Biochemist: This site on a DUF2750 domain-containing protein from Alteromonadaceae mixes nonpolar side chains on strands with acidic loops. How can a 68-residue minibinder cover the greasy parts while satisfying the polar groups beside them?

The target sequence is MTQTFSDLIAMDAEQRAEYTFTALLSQGQLWGLTQKAVWAMLSAEGDACTPLFPDQQTAQHWSDVHFPGAKARAISLDELQNTLFSQWQPDEVMLMLFPVVREEDAIVVKIDEMQQAIAEEQAR

The starting binder is MPKRKIIIYGFSEKAARKVLSRYLEKLKKRGEPPPEFEDYYDDEGRRRILLRNVDGEEIAEIVVVPRQ

Predicted structure:
Amino acid sequence: MTQTFSDLIAMDAEQRAEYTFTALLSQGQLWGLTQKAVWAMLSAEGDACTPLFPDQQTAQHWSDVHFPGAKARAISLDELQNTLFSQWQPDEVMLMLFPVVREEDAIVVKIDEMQQAIAEEQAR
Amino acid sequence: MPKRKIIIYGFSEKAARKVLSRYLEKLKKRGEPPPEFEDYYDDEGRRRILLRNVDGEEIAEIVVVPRQ
């Protein structure tokens, strides 16, 4: 089922997190943000949070407002699980799932929670 | 593959100081020595706090982006 950009950004935070998780598993990738080949993250309550998106358009649209000059970059499931989680875990980086411009609320999860969710879904 | 370094955007001086303080606490908890700080303004006039480990490697950078 193809949904438009307008349909995606109109979803609430829980729906956006579910859609993004589904996209990761069905498409094998998510999208993050980089600035000059460095992961661009935001401060949330003193934690580094990396925003993650289901596609390039949703990532770039948010980035154009909040991180001008950053570039959306695809992250394969393999890269996420086998490289990035281990790189980010010592700094306790949080995962912000599909933020949108119109509201501040987005589901934020810990890396180990995301790893658990992926493993459970793949075991089905 | 992007570098291991991360850039953390703080949208106020207070947010930037909080994330810096928490980052330093995480390093100390891991038993890492305190990093060296370089505090400067970039070409766009934004304040940057660059953290380097004892080997001189850049490990994190905090950027202050004040709201307009």
């Amino acid at each position: 089922m193809t949904q438009t950009f307008s349909d995606l950004i109109a979803m609430d935070a829980e729906q956006r997190a579910e859609y993004t998780f589904t996209a990761l598993l069905s498409q094998g990738q998510l999208w993050g943000l980089t600035q000059k080949a460095v992961w661009a993250m935001l401060s949330a309550e003193g934690d580094a949070c990396t925003p993650l998106f289901p596609d390039q358009q949703t990532a770039q649209h948010w980035s154009d407002v909040h991180f001008p000059g950053a570039k959306a970059r695809a992250i394969s499931l393999d890269e996420l699980q086998n490289t990035l989680f281990s790189q980010w875990q010592p700094d306790e980086v949080m995962l912000m799932l599909f933020p949108v411009v119109r509201e501040e609320d987005a589901i934020v999860v810990k890396i180990d929670e995301m790893q658990q969710a992926i493993a459970e879904e793949q075991a089905r | 593959m992007p570098k291991r370094k991360i850039i953390i955007y703080g949208f106020s001086e207070k947010a930037a100081r909080k994330v810096l303080s928490r980052y330093l606490e995480k390093l100390k908890k891991r038993g890492e020595p305190p990093p060296e700080f370089e505090d400067y303004y970039d070409d766009e006039g934004r304040r940057r706090i660059l953290l380097r480990n004892v080997d001189g490697e850049e490990i994190a950078e905090i950027v202050v982006v004040p709201r307009q």

Structural biologist: Every structure and change in binding here is a prediction, not a measurement. Initially, the binder's first strand pairs with the target: I7 makes backbone hydrogen bonds with target W39 and M41, and Y9 with target M41 and S43. From the binder's helix, K18, R22, K26 and R30 form salt bridges with target E45, D47 and D91. Each step is compared with the template, the best design so far.

Biochemist: What does K3→L/I7→Q/A15→P/R22→K do?

Structural biologist: Predicted binding is much weaker, and no reliable pose emerges. Binder I7 lay against target V38, and R22 paired with target D47. Glutamine is more polar than isoleucine, and proline may disrupt the helix, but their effects cannot be separated.

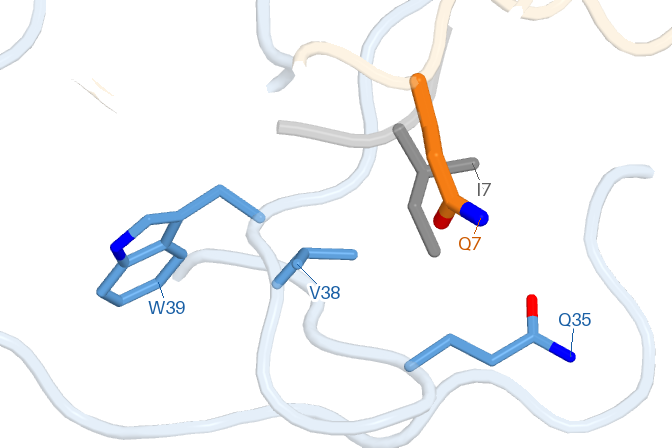
I7→Q is shown near target Q35, V38 and W39, with the old side chain gray, the new one orange and target residues blue. Dashes in these pictures mark polar contacts in a single prediction; the text follows the consensus of the predictions, so the two can differ.

Biochemist: And M1→S alone?

Structural biologist: It gives much stronger predicted binding and becomes the template. Methionine rested on target E79 and T83, whereas serine only grazes target R73. Meanwhile, binder Y9 gains contact with target A40, and F11 with target R102. A smaller terminal residue may let the strand settle better.

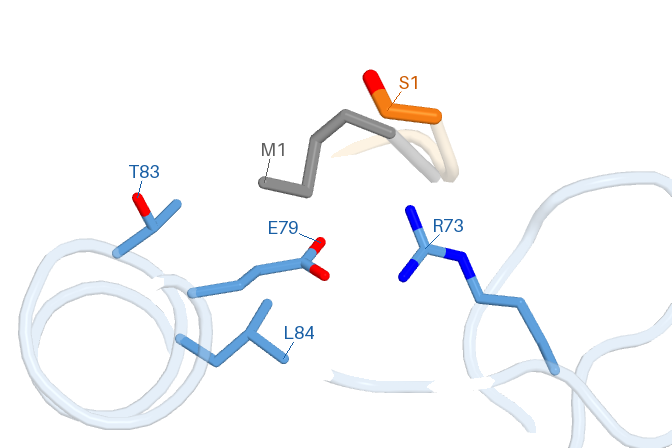
M1→S is shown with target R73, E79, T83 and L84.

Biochemist: How about I6→W/I8→L/F11→D/P66→Y?

Structural biologist: Binding is predicted to be far weaker, with no dependable placement. Binder I6 touched target M41, I8 met target S43 and A48, and F11 covered target L42, F67 and R102. Aspartate probably suits that largely nonpolar patch poorly, though any of the four mutations could contribute.

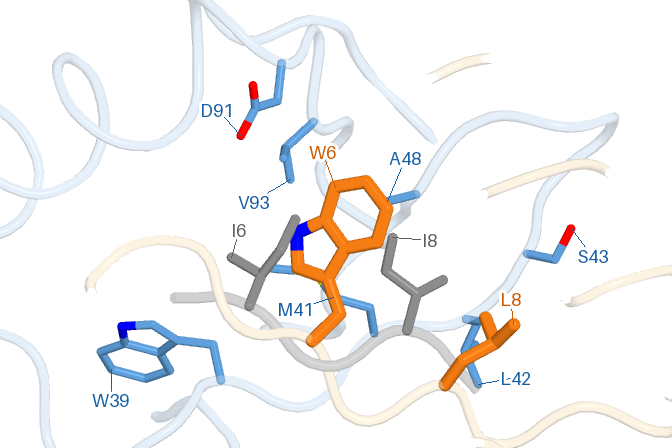
I6→W/I8→L is shown with target W39, M41, S43 and A48.

Biochemist: What follows from I6→F/V19→T/R67→K/Q68→K?

Structural biologist: Much weaker predicted binding. Phenylalanine adds target W39 and D91 to the M41 contact, and threonine hydrogen-bonds to target S43. However, the binder's tail loses its links to target E103 and V65, and binder Y9 loses its backbone bond to S43. The new contacts apparently fail to offset those losses.

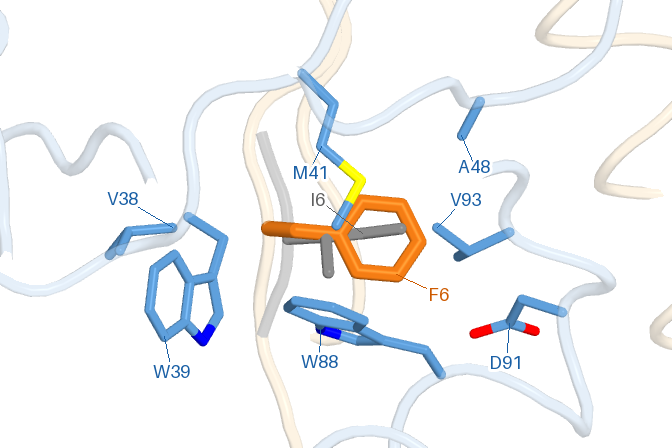
I6→F is shown with target W39, M41 and D91.

Biochemist: What about K5→L, in the first strand?

Structural biologist: Predicted binding comes out much weaker. Lysine and leucine both lie against target V38, so the contacts do not explain the drop.

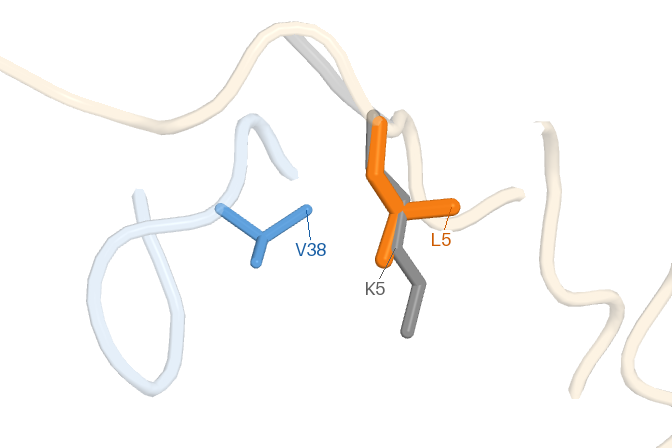
K5→L is shown beside target V38.

Biochemist: And K3→M/I8→H/V19→E/R30→A?

Structural biologist: That step greatly weakens predicted binding and leaves the pose uncertain. Binder V19 sat against target S43 and G46, so glutamate there might be repelled by the neighboring acidic loop. Alanine also cannot replace binder R30's salt bridge to target D91. Neither explanation is isolated here.

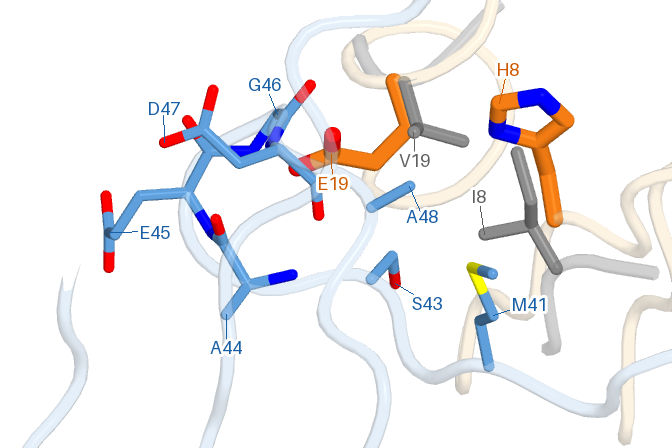
V19→E/I8→H is laid onto the earlier pose, with target S43, E45, G46 and D47.

Biochemist: What happens with R4→Y/K5→L/Y41→F/V64→L?

Structural biologist: Predicted binding is stronger, and all four mutations enter the template. The pose shifts. Binder R4 touched target Q87, but Y4 nestles among target W39, M41, A48 and V93 and hydrogen-bonds to D91. An aromatic ring with a hydroxyl suits such a nonpolar patch bordered by an acid.

Binder L5 now makes the backbone bonds to target W39 and M41 that I7 originally made, while I7 reaches target F67. This new strand register may explain why K5→L is tolerated here. Binder positions 41 and 64 make no lasting target contact before or after, and no single mutation can take the credit.

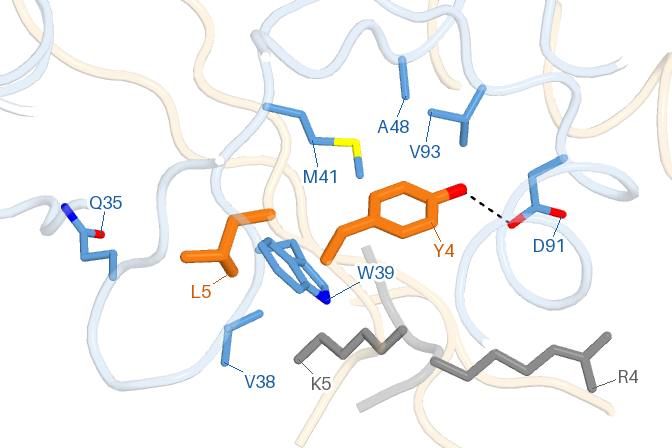
R4→Y/K5→L is shown with target V38, W39, M41 and D91, the old binder laid onto the new pose.

Biochemist: How does K3→N/R22→H/Y23→L/Q68→E fare?

Structural biologist: It is predicted to bind far more weakly, without a trustworthy pose. Binder R22 bridged to target D47 and E92, Y23 touched target D91, and Q68 met target H66. Histidine is mostly neutral, so lost charge pairing is one plausible cause.

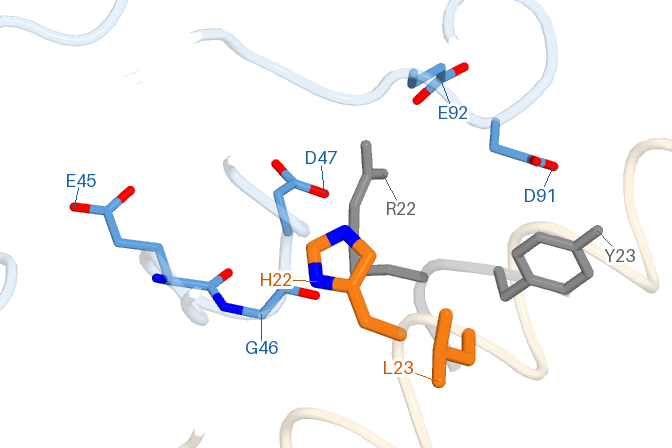
R22→H/Y23→L is shown with target D47, D91 and E92.

Biochemist: And K3→F/Y4→R/I8→L/Y9→P?

Structural biologist: Predicted binding is much weaker, and the complex has no convincing arrangement. The step removes binder Y4's ring from its patch and Y9's side chain from target L42 and H66. Proline may also distort the strand.

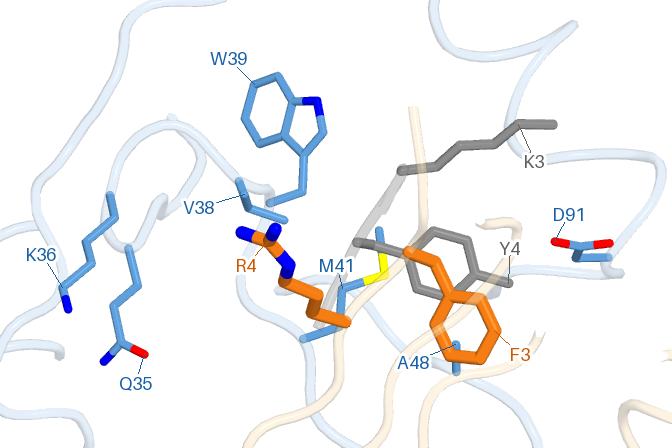
Y4→R/K3→F is laid onto the earlier pose, with target V38, W39, M41 and D91.

Biochemist: What does Y4→L do by itself?

Structural biologist: It makes predicted binding far weaker, with no reliable pose. Leucine is nonpolar but lacks both the ring that met target W39 and M41 and the hydroxyl for target D91. Hydrophobicity alone seems insufficient, although this does not tell us which feature matters more.

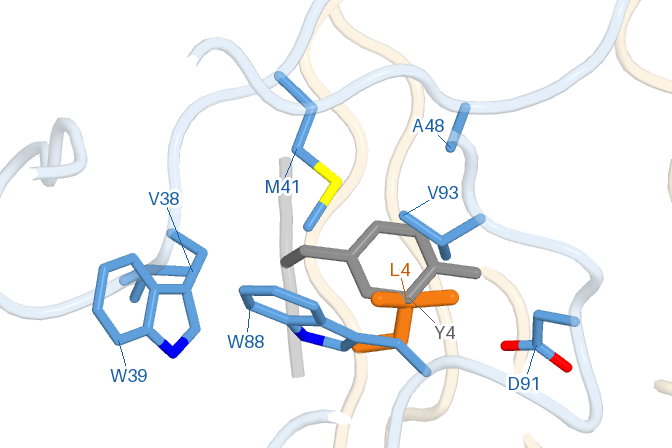
Y4→L is laid onto the earlier pose, with target W39, M41, D91 and V93.

Biochemist: And V19→A, in the helix?

Structural biologist: Much weaker binding is predicted, and the binder's placement becomes uncertain. Valine rested on target G46. Since glycine has no side chain to meet it halfway, alanine may be too short to fill the space.

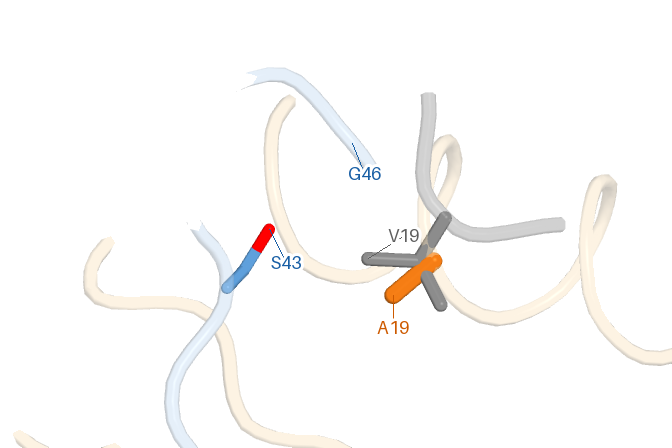
V19→A is shown with target S43 and G46.

Biochemist: What about K29→H?

Structural biologist: Predicted binding weakens sharply. Lysine formed a salt bridge with target E92, whereas histidine finds no steady partner. Binder Y4 also loses target W39 and A48, and L5 loses target V38, suggesting that this charge pair helps position the whole binder.

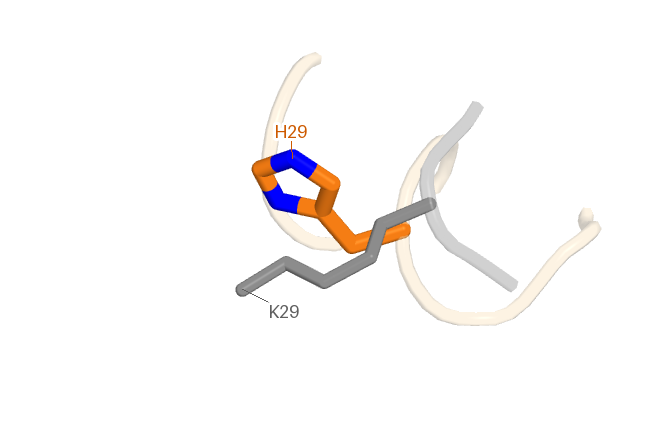
K29→H is shown with the old binder laid onto the new pose and no target residue close enough to draw.

Biochemist: How does A60→L turn out?

Structural biologist: Predicted binding is stronger, so the template takes the leucine. Neither residue, on the binder's fourth strand, holds a target contact. Elsewhere, binder P2 gains target V38, K3 pairs with target D91, and R46 hydrogen-bonds to the backbone of target P68. The effect seems indirect, perhaps through packing within the binder.

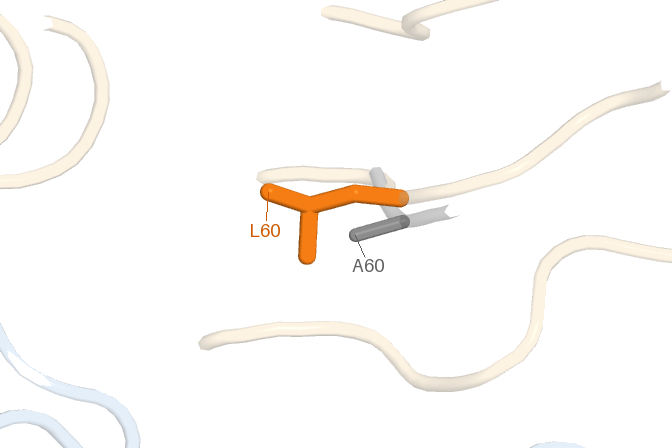
A60→L is shown with no target residue close enough to draw.

Biochemist: And R22→M?

Structural biologist: That weakens predicted binding. Methionine preserves the contact with target G46 but loses the salt bridge to target D47, so the charge appears to add something that a long side chain alone cannot.

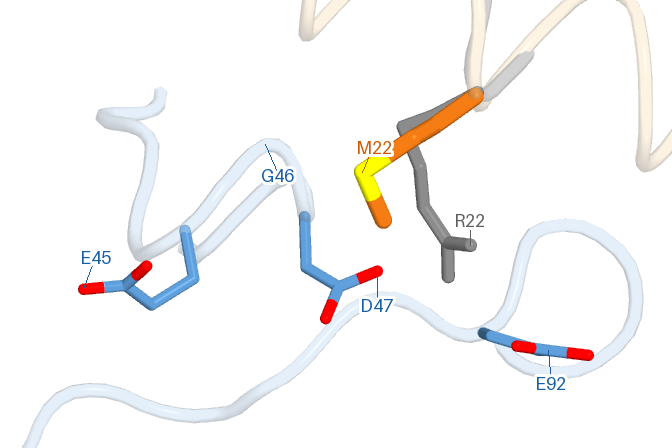
R22→M is shown with target E45, G46, D47 and E92.

Biochemist: What comes of P2→F?

Structural biologist: Far weaker predicted binding. Proline touched target V38, while phenylalanine reaches target W39 and Q87. Binder K3 loses its bridge to target D91, and L5 loses target A40 and F67. Accommodating the ring may pull its neighbors out of place.

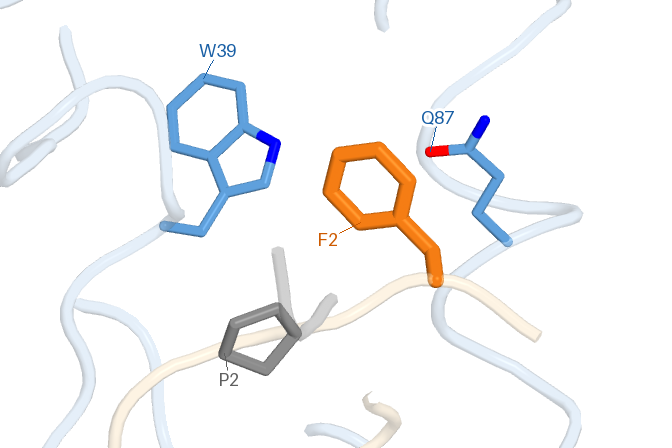
P2→F is shown with target W39 and Q87, the old binder laid onto the new pose.

Biochemist: What about L5→N?

Structural biologist: Binding is predicted to be weaker. Asparagine keeps the backbone bonds to target W39 and M41 but gives up leucine's packing against target Q35, V38, A40 and F67. In this register, nonpolar coverage apparently adds to the strand pairing.

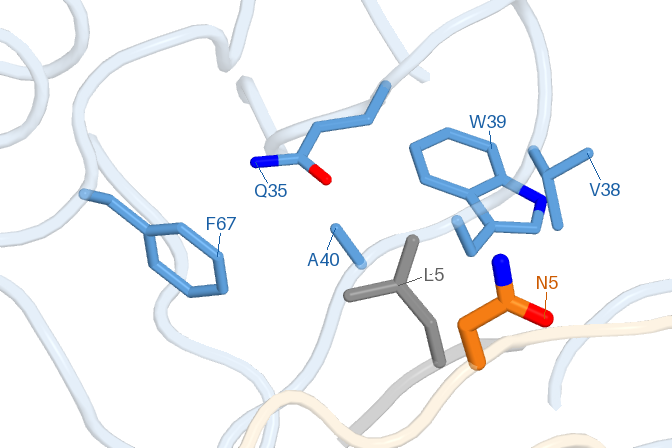
L5→N is shown with target Q35, V38, A40 and F67.

Biochemist: And L5→K/K18→L/V65→G/Q68→R?

Structural biologist: Predicted binding is much weaker. Binder K5 keeps the backbone bonds but misses target Q35 and F67, and L18 cannot form K18's salt bridge with target E45. Binder G65 loses valine's contact with target F67, while R68 loses glutamine's bonds to the backbone of target V65 and H66. Any of these losses could matter.

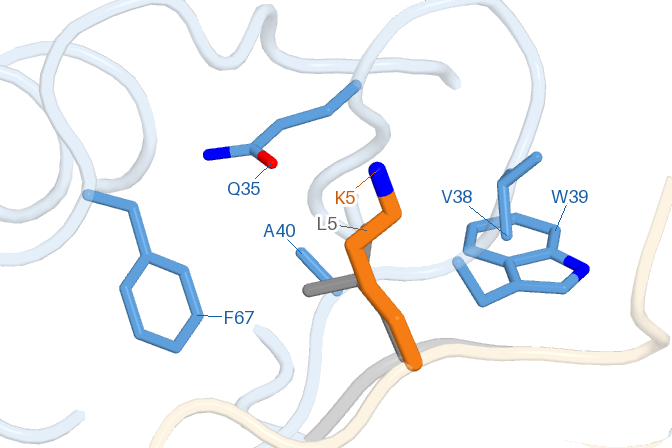
L5→K is shown with target Q35, V38, A40 and F67.

Biochemist: Which design is best overall?

Structural biologist: The one carrying M1→S/R4→Y/K5→L/Y41→F/A60→L/V64→L. Its predicted binding is much stronger than the starting binder's, and its interface is modelled with confidence.

Its sequence is SPKYLIIIYGFSEKAARKVLSRYLEKLKKRGEPPPEFEDYFDDEGRRRILLRNVDGEEILEIVLVPRQ

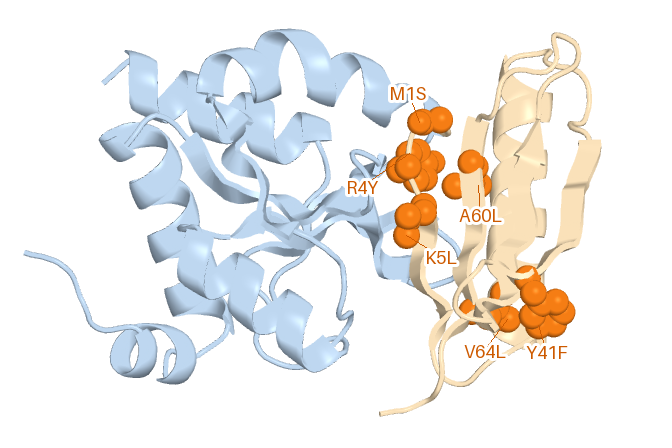
The final complex is shown with the target pale blue, the binder pale orange and side chains that differ from the start as orange spheres.

Biochemist: So what does this target want from a binder?

Structural biologist: The predictions favor a strand that pairs with the backbone of target W39 and M41 and covers the surrounding nonpolar surface. In the final register, that means tyrosine at binder position 4, reaching target D91, leucine at 5 against target V38 and F67, and isoleucine at 7 against target L42 and F67.

They also favor a helix with valine at 19 against target G46 and positive side chains facing the acidic loops: binder K18 for target E45, R22 and K26 for target D47, K29 for target E92, and R30 for target D91. Among those charges, only positions 22 and 29 have support from single mutations. A small residue at binder position 1 and leucine at 60 seem to help indirectly.

The predictions argue against neutralizing those helix charges, shrinking binder V19, putting a bulky ring at position 2, or replacing Y4 with leucine. A polar residue at position 5 is also disfavored, but only in the final register, since leucine alone greatly weakens predicted binding in the earlier one.